Client: The target is a YbaY family lipoprotein from Hyphomicrobiales.

Target sequence: MIERRTALLCLAAAMASLSGPALAATAVISGTVTYRERVALPPGARLEVKLLDVSLADAPARTLAATTIRPHGGVPIPYRLRIDRSRIRPGHSYALQAQIFVGRQLWFTTTTRHGVFGDGPDMTDIMVQRVASAAGGAR

Starting minibinder: DKLQYILRAWYEFQERAAERPGGSYREDFRKFLEELAKRFPELKPIAEEVLGNPEKSVQESFWEFLERARAQ

Structure prediction before any mutation:
């Protein structure tokens, strides 16, 4: 009588082995970064594109993904950004930021919201604005 | 150029905040906009309106500030 109940408990342990690894949902954001100025980027310029979570009222934006591109010519500069889609939460606000550096100096940055993963279309073609440059600024 | 000055100042603000964590990021942003409004008094009403909406993040508030500053 007692042996029937113990046999049933041994069968439950075998069913846990059917769990496979969870597949990460990967998304790729691709687009271009451009500016309107007719300015060639010197050798060693780099473009940084970041996905930011901008939901926290009292904290800096949190970087969820980033890529660095060394442009081979002028604008537009193509980019690809790989993102773990499982990190994208409902009710959060996300945006792209692009910055172009020459050495340690910021030359261009985004000045408007480039929203992604929201209610509207993804804003993946990014316009940046010139930051005043000490090296070339005739202002 | 007013826009270029604001963008350089914003980059420097973010660098300082990253180097000295702690305190209130929103209070530091308030001081940042107040200093811009001293340099460019015409931006003071925009700064006050943006700071009056504490529900928006600092990053979103700064983009709104820029959009309105550019429209002048």
């Amino acid at each position: 009588m007692i042996e029937r109940r113990t046999a049933l408990l041994c069968l439950a342990a075998a069913m846990a082995s059917l769990s496979g690894p969870a597949l990460a949902a990967t998304a790729v954001i691709s687009g271009t970064v451009t500016y309107r100025e007719r300015v060639a980027l010197p050798p060693g310029a780099r473009l940084e594109v970041k996905l930011l979570d901008v939901s926290l009222a009292d904290a800096p934006a949190r970087t969820l993904a980033a890529t660095t591109i060394r442009p081979h010519g002028g604008v537009p500069i193509p980019y690809r950004l790989r993102i773990d889609r499982s990190r994208i939460r409902p009710g959060h606000s996300y945006a792209l930021q692009a910055q172009i550096f020459v050495g340690r100096q910021l030359w261009f940055t985004t000045t408007t919201r480039h929203g992604v993963f929201g209610d509207g279309p993804d804003m993946t073609d990014i316009m940046v604005q010139r930051v005043a440059s000490a090296a070339g600024g005739a202002r | 150029d007013k826009l270029q000055y604001i963008l350089r100042a914003w980059y420097e603000f973010q660098e300082r905040a990253a180097e000295r964590p702690g305190g209130s990021y929103r209070e530091d942003f308030r001081k940042f906009l107040e200093e811009l409004a001293k340099r460019f008094p015409e931006l003071k009403p925009i700064a006050e309106e943006v700071l009056g909406n504490p529900e928006k993040s600092v990053q979103e508030s700064f983009w709104e500030f820029l959009e309105r500053a550019r429209a002048q």

Consultant: All structures and effects on binding here are computed predictions, not laboratory measurements.

Client: The first design changes the binder's tyrosine 11 to phenylalanine. The tyrosine rests against the target's Phe101 and Leu106. What happens?

Consultant: The predicted effect is neutral, so the starting design remains the current lead. Phenylalanine keeps both contacts, suggesting the hydroxyl is dispensable.

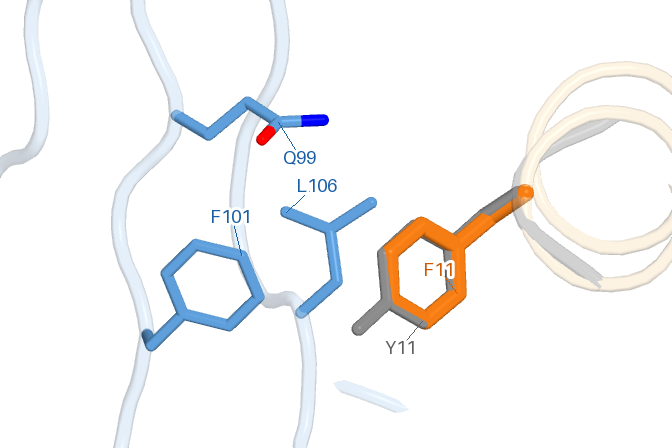
Tyrosine 11 (gray) to phenylalanine (orange), with target Gln99, Phe101 and Leu106 in blue. Only one of the repeated predictions is pictured each time, with dashes for its possible hydrogen bonds; some don't hold up in repeat predictions, and the text doesn't count them.

Client: What about leucine 3 to valine, glutamine 4 to glutamate and tyrosine 25 to phenylalanine? Leu3 has no consistent partner, Gln4 touches target Ala132, and Tyr25 lies on the target's Asp58–Pro60 loop.

Consultant: The modelled interface improves, and all three mutations carry forward. Glu4 forms a salt bridge with target Arg130 and a backbone hydrogen bond with Ala132. Val3 grazes target Gln129, while Phe25 keeps the loop contacts. The charge pair plausibly helps, but no mutation is isolated.

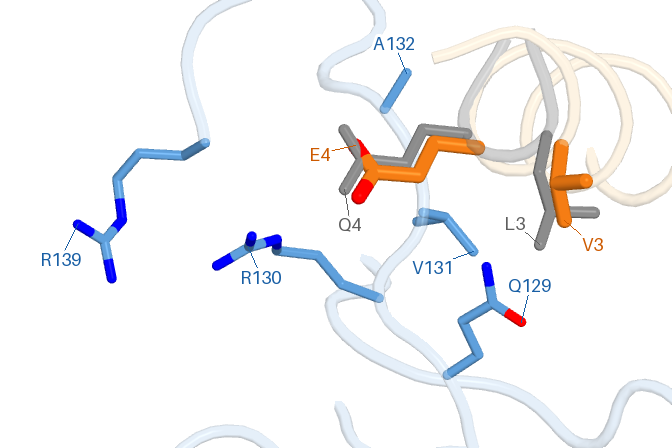
Glutamine 4 to glutamate and leucine 3 to valine, near target Gln129, Arg130, Val131 and Ala132.

Client: Next come valine 3 to arginine, tyrosine 11 to asparagine and glutamate 60 to serine. On the target, Val3 brushes Gln129, Tyr11 covers Phe101 and Leu106, and Glu60 touches Val54 and pairs with Arg113.

Consultant: The predicted effect is strongly negative. The binder shifts, and although Arg3 reaches target Val131, Asn11 loses contact and Ser60 offers target Arg113 only a hydrogen bond. Losing the ring and the salt bridge may both matter.

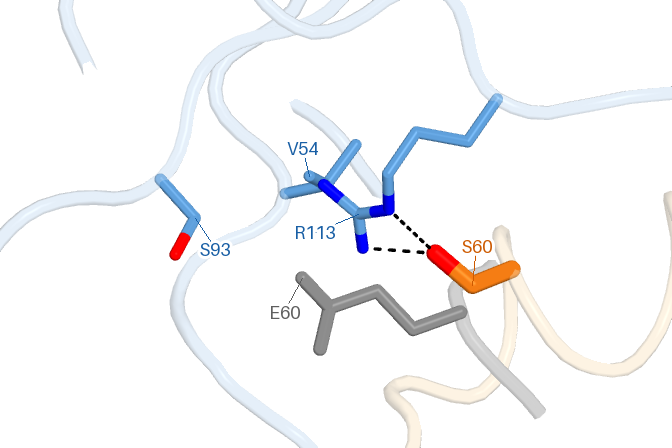
Glutamate 60 to serine, beside target Val54, Ser93 and Arg113.

Client: And valine 3 to asparagine, glutamate 4 to aspartate and arginine 8 to histidine? Val3 skims target Gln129, Glu4 pairs with target Arg130, and Arg8 hydrogen-bonds to the target backbone at Leu106 and Ala132.

Consultant: The modelled interface deteriorates sharply. Asp4 lacks the salt bridge, and neither Asn3 nor His8 holds a contact. The shorter side chains at 4 and 8 probably cannot reach, though the blame cannot be apportioned.

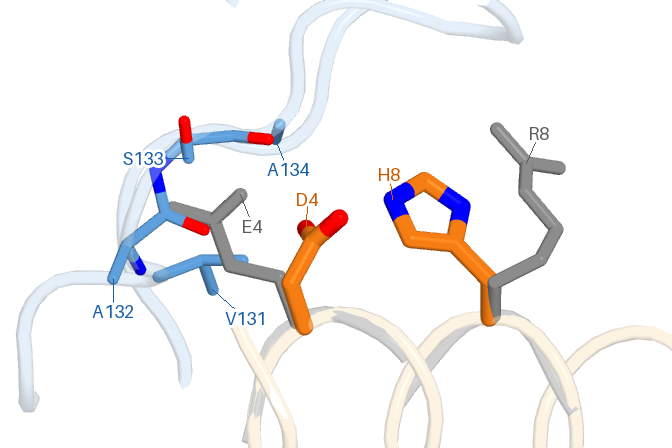
Glutamate 4 to aspartate and arginine 8 to histidine near target Val131–Ala134, with the old binder overlaid on the new pose.

Client: Consider arginine 8 to phenylalanine, arginine 26 to alanine and arginine 70 to tyrosine. On the target, Arg8 hydrogen-bonds to Leu106 and Ala132, Arg26 to Ala57, and Arg70 to Thr111 and Gln129. Arg26 also pairs with target Asp58.

Consultant: The predicted effect is very negative, leaving no reliable placement for the binder. Stripping polar contacts from several helices at once may be responsible.

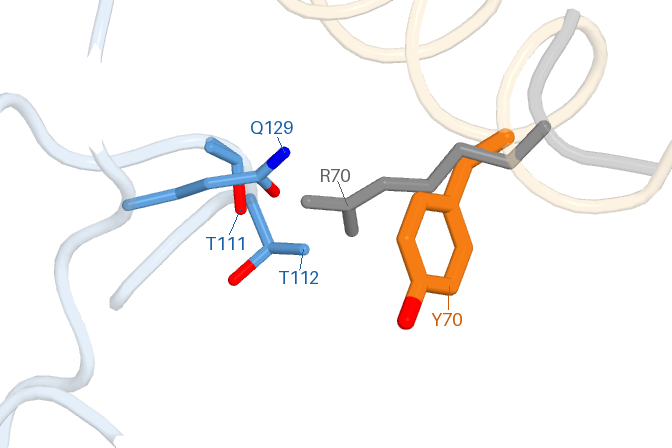
Arginine 70 to tyrosine, superimposed on the earlier pose near target Thr111, Thr112 and Gln129.

Client: What does glutamate 64 to aspartate do? Glu64 has no lasting target contact.

Consultant: The modelled interface fares about the same, and the current lead stays. Asp64 gains a salt bridge with target Arg113, but the binder's Lys56 also approaches that arginine, so repulsion may cancel the gain.

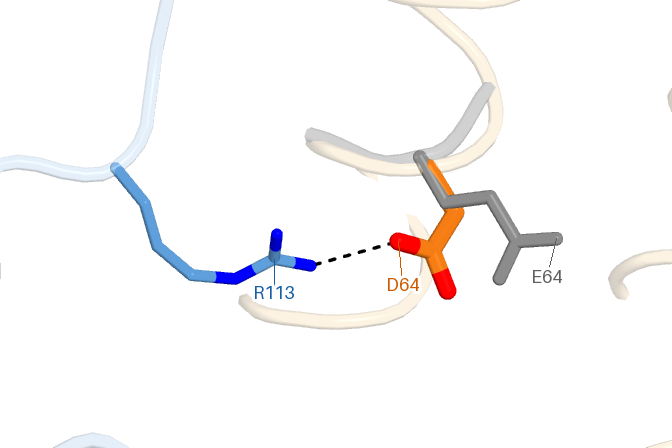
Glutamate 64 to aspartate, beside target Arg113.

Client: How about serine 57 to tryptophan? This binder loop residue hydrogen-bonds to the backbone of target Val54.

Consultant: The modelled interface deteriorates severely, and the binding arrangement becomes uncertain. Tryptophan removes the hydroxyl and probably crowds a close approach to the target backbone.

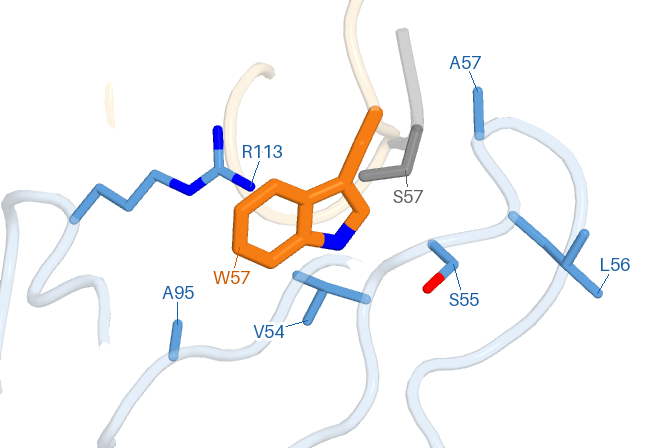
Serine 57 to tryptophan, near target Val54–Ala57, Ala95 and Arg113.

Client: Another design combines tyrosine 5 to tryptophan, tyrosine 11 to methionine and glutamine 59 to valine. On the target, Tyr5 grazes Ala132, Tyr11 meets Phe101 and Leu106, and Gln59 touches Val54.

Consultant: Together they have a large negative predicted effect. No dependable pose emerges, so contacts cannot explain it. Losing the ring at 11 or placing helix-disfavoring valine at 59 could contribute.

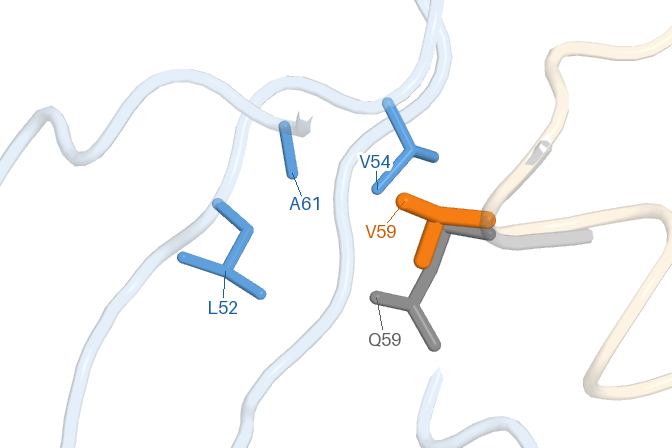
Glutamine 59 to valine, near target Leu52, Val54 and Ala61.

Client: What about phenylalanine 25 to serine? The ring lies against target Asp58, Ala59 and Pro60.

Consultant: The predicted effect is heavily negative, and the binder cannot be placed with confidence. Small, polar serine presumably cannot replace a broad ring against alanine and proline.

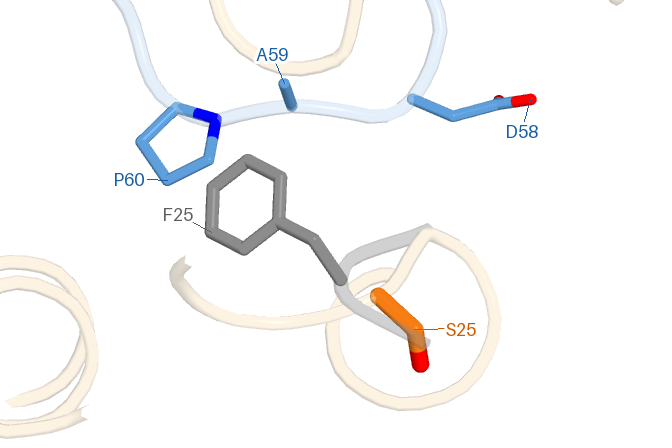
Phenylalanine 25 to serine, overlaid on the earlier pose beside target Asp58, Ala59 and Pro60.

Client: And phenylalanine 25 to leucine, against that same loop?

Consultant: The modelled interface deteriorates, though less than with serine. Leucine touches the same residues, so the difference may lie in shape: a flat aromatic face often fits proline better than a branched chain does.

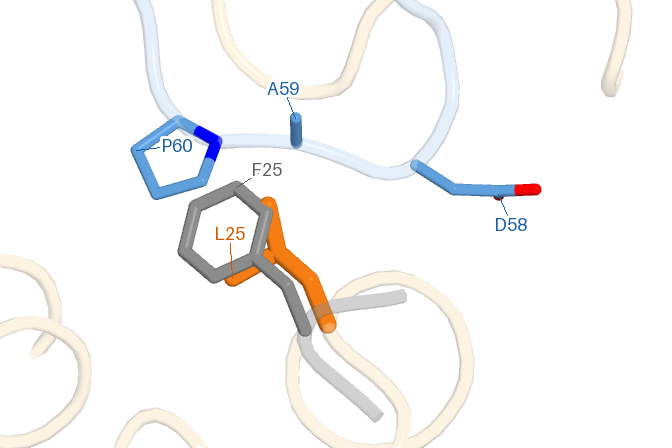
Phenylalanine 25 to leucine, with target Asp58, Ala59 and Pro60.

Client: Next is leucine 7 to asparagine. Leu7 contacts target Thr109, Thr111, Gln129 and Val131.

Consultant: Here the predicted effect is negative. Asn7 hydrogen-bonds to the backbone of target Arg130 but loses Thr111 and Gln129, and binder Arg70 loses its bond to target Gln129. Burying a polar amide may cost more than the new bond repays.

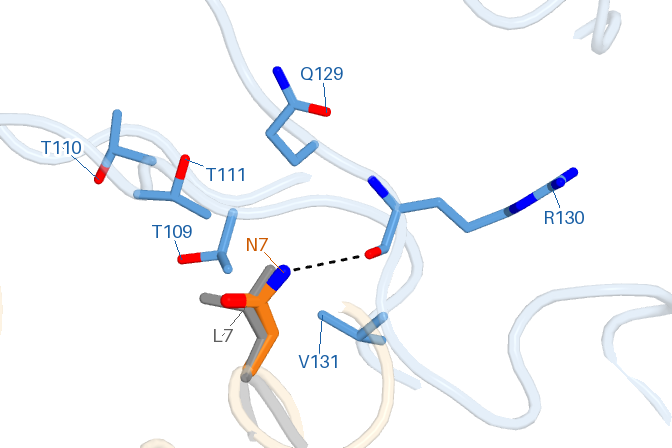
Leucine 7 to asparagine, near target Thr109–Thr111 and Gln129–Val131.

Client: What follows from glutamine 59 to alanine? Gln59 leans on target Val54.

Consultant: The modelled interface deteriorates. Alanine retains that contact, but binder Glu60 loses its salt bridge with target Arg113. The longer glutamine may help position this helix.

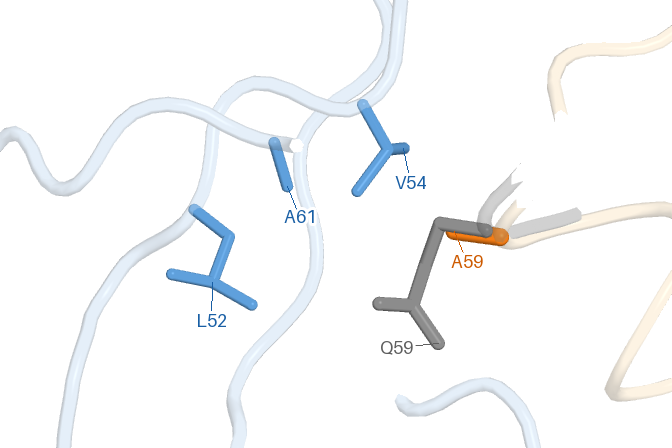
Glutamine 59 to alanine, beside target Leu52, Val54 and Ala61.

Client: And tyrosine 11 to lysine, where the ring meets target Phe101 and Leu106?

Consultant: That has a negative predicted effect. Lys11 finds no stable partner, the binder shifts, and its Glu4 loses the backbone bond with target Ala132. This hydrophobic patch apparently prefers a ring to a charge.

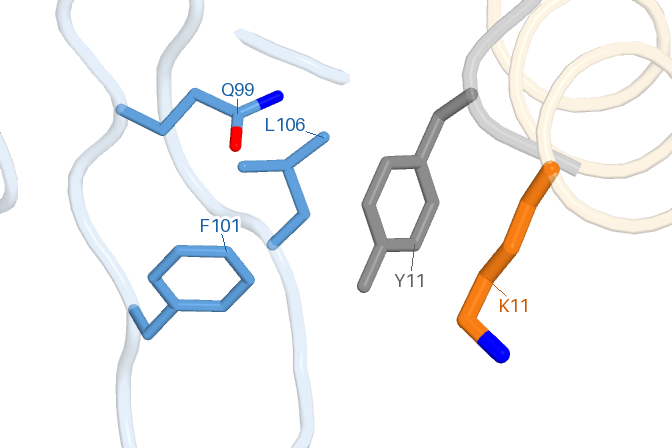
Tyrosine 11 to lysine, near target Gln99, Phe101 and Leu106.

Client: How about leucine 7 to alanine? Again, the leucine touches target Thr109, Thr111, Gln129 and Val131.

Consultant: The predicted effect is positive, making this the current lead. Ala7 touches only target Val131, but binder Val3 now rests on target Gln129, and binder Val58 gains a backbone hydrogen bond with target Ala57. A small nonpolar residue may let the binder settle closer without asparagine's burial cost.

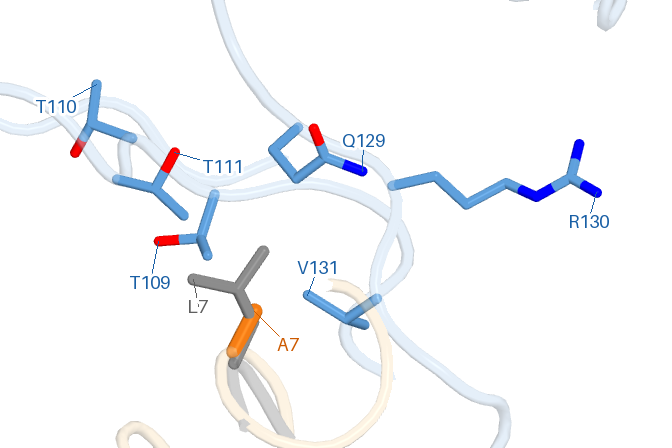
Leucine 7 to alanine, near target Thr109–Thr111 and Gln129–Val131.

Client: What about valine 58 to proline? Val58 makes that backbone bond with target Ala57.

Consultant: The modelled interface improves, and the mutation joins the current lead. Pro58 trades the bond for packing against target Ala57, while binder Gln59 gains target Ala61. Proline often suits the start of a helix and may stiffen this one.

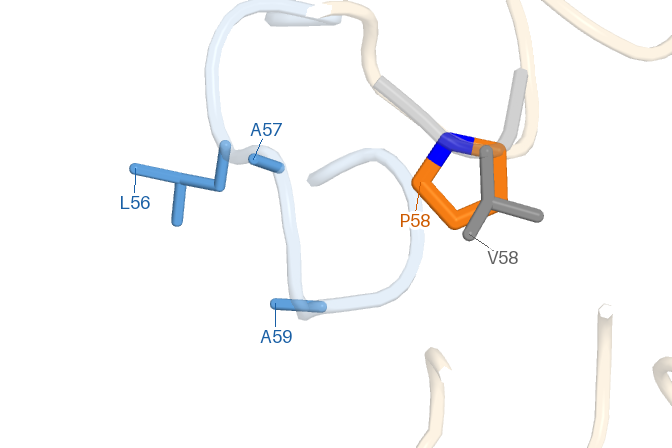
Valine 58 to proline, beside target Leu56, Ala57 and Ala59.

Client: And glutamine 59 to tryptophan? Gln59 now touches target Val54 and Ala61.

Consultant: The predicted effect is negative, so glutamine stays. Trp59 adds target Leu52, but binder Glu60 loses target Val54. The bulky ring may displace its neighbor.

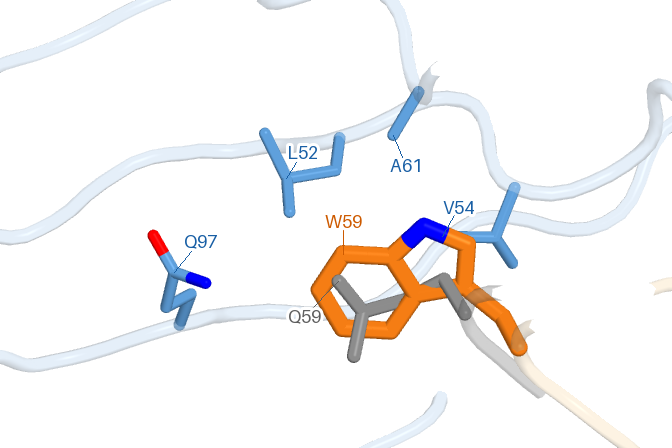
Glutamine 59 to tryptophan, among target Leu52, Val54, Ala61 and Gln97.

Client: Which design is best overall?

Consultant: The one combining leucine 3 to valine, glutamine 4 to glutamate, leucine 7 to alanine, tyrosine 25 to phenylalanine and valine 58 to proline. Its modelled interface improves greatly on the start and is predicted with confidence.

Final sequence: DKVEYIARAWYEFQERAAERPGGSFREDFRKFLEELAKRFPELKPIAEEVLGNPEKSPQESFWEFLERARAQ

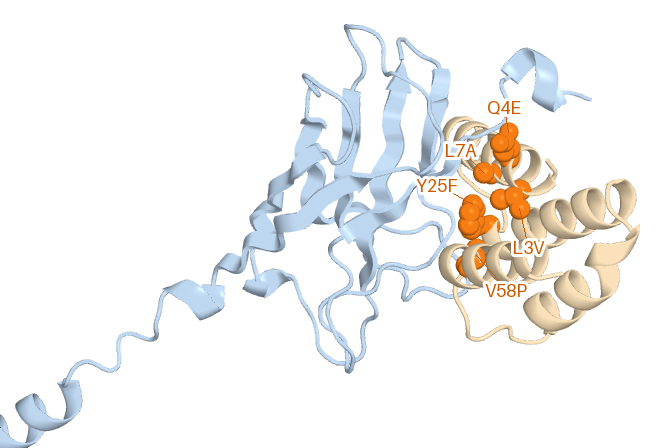
The final complex, with the target pale blue, the binder pale orange and the mutated side chains as orange spheres.

Client: What does this target want from a binder?

Consultant: The predictions favor aromatic rings at binder positions 11 and 25, the first on target Phe101 and Leu106, the second on target Ala59 and Pro60. They also favor small, nonpolar alanine at 7, serine at 57 bonding to the target backbone, proline at 58 and mid-sized glutamine at 59.

Long charged side chains supply polar links: Glu4 to target Arg130, Glu60 to target Arg113, and hydrogen bonds from binder Arg8, Arg26 and Arg70. These change only in combinations, so their individual worth is uncertain. The binder's Trp63 and Leu66 pack around target Thr111, but no design tests them.

The predictions argue against losing either ring, or placing asparagine at 7, tryptophan at 57, or something much smaller or larger at 59. Fit seems to matter more than touching additional residues.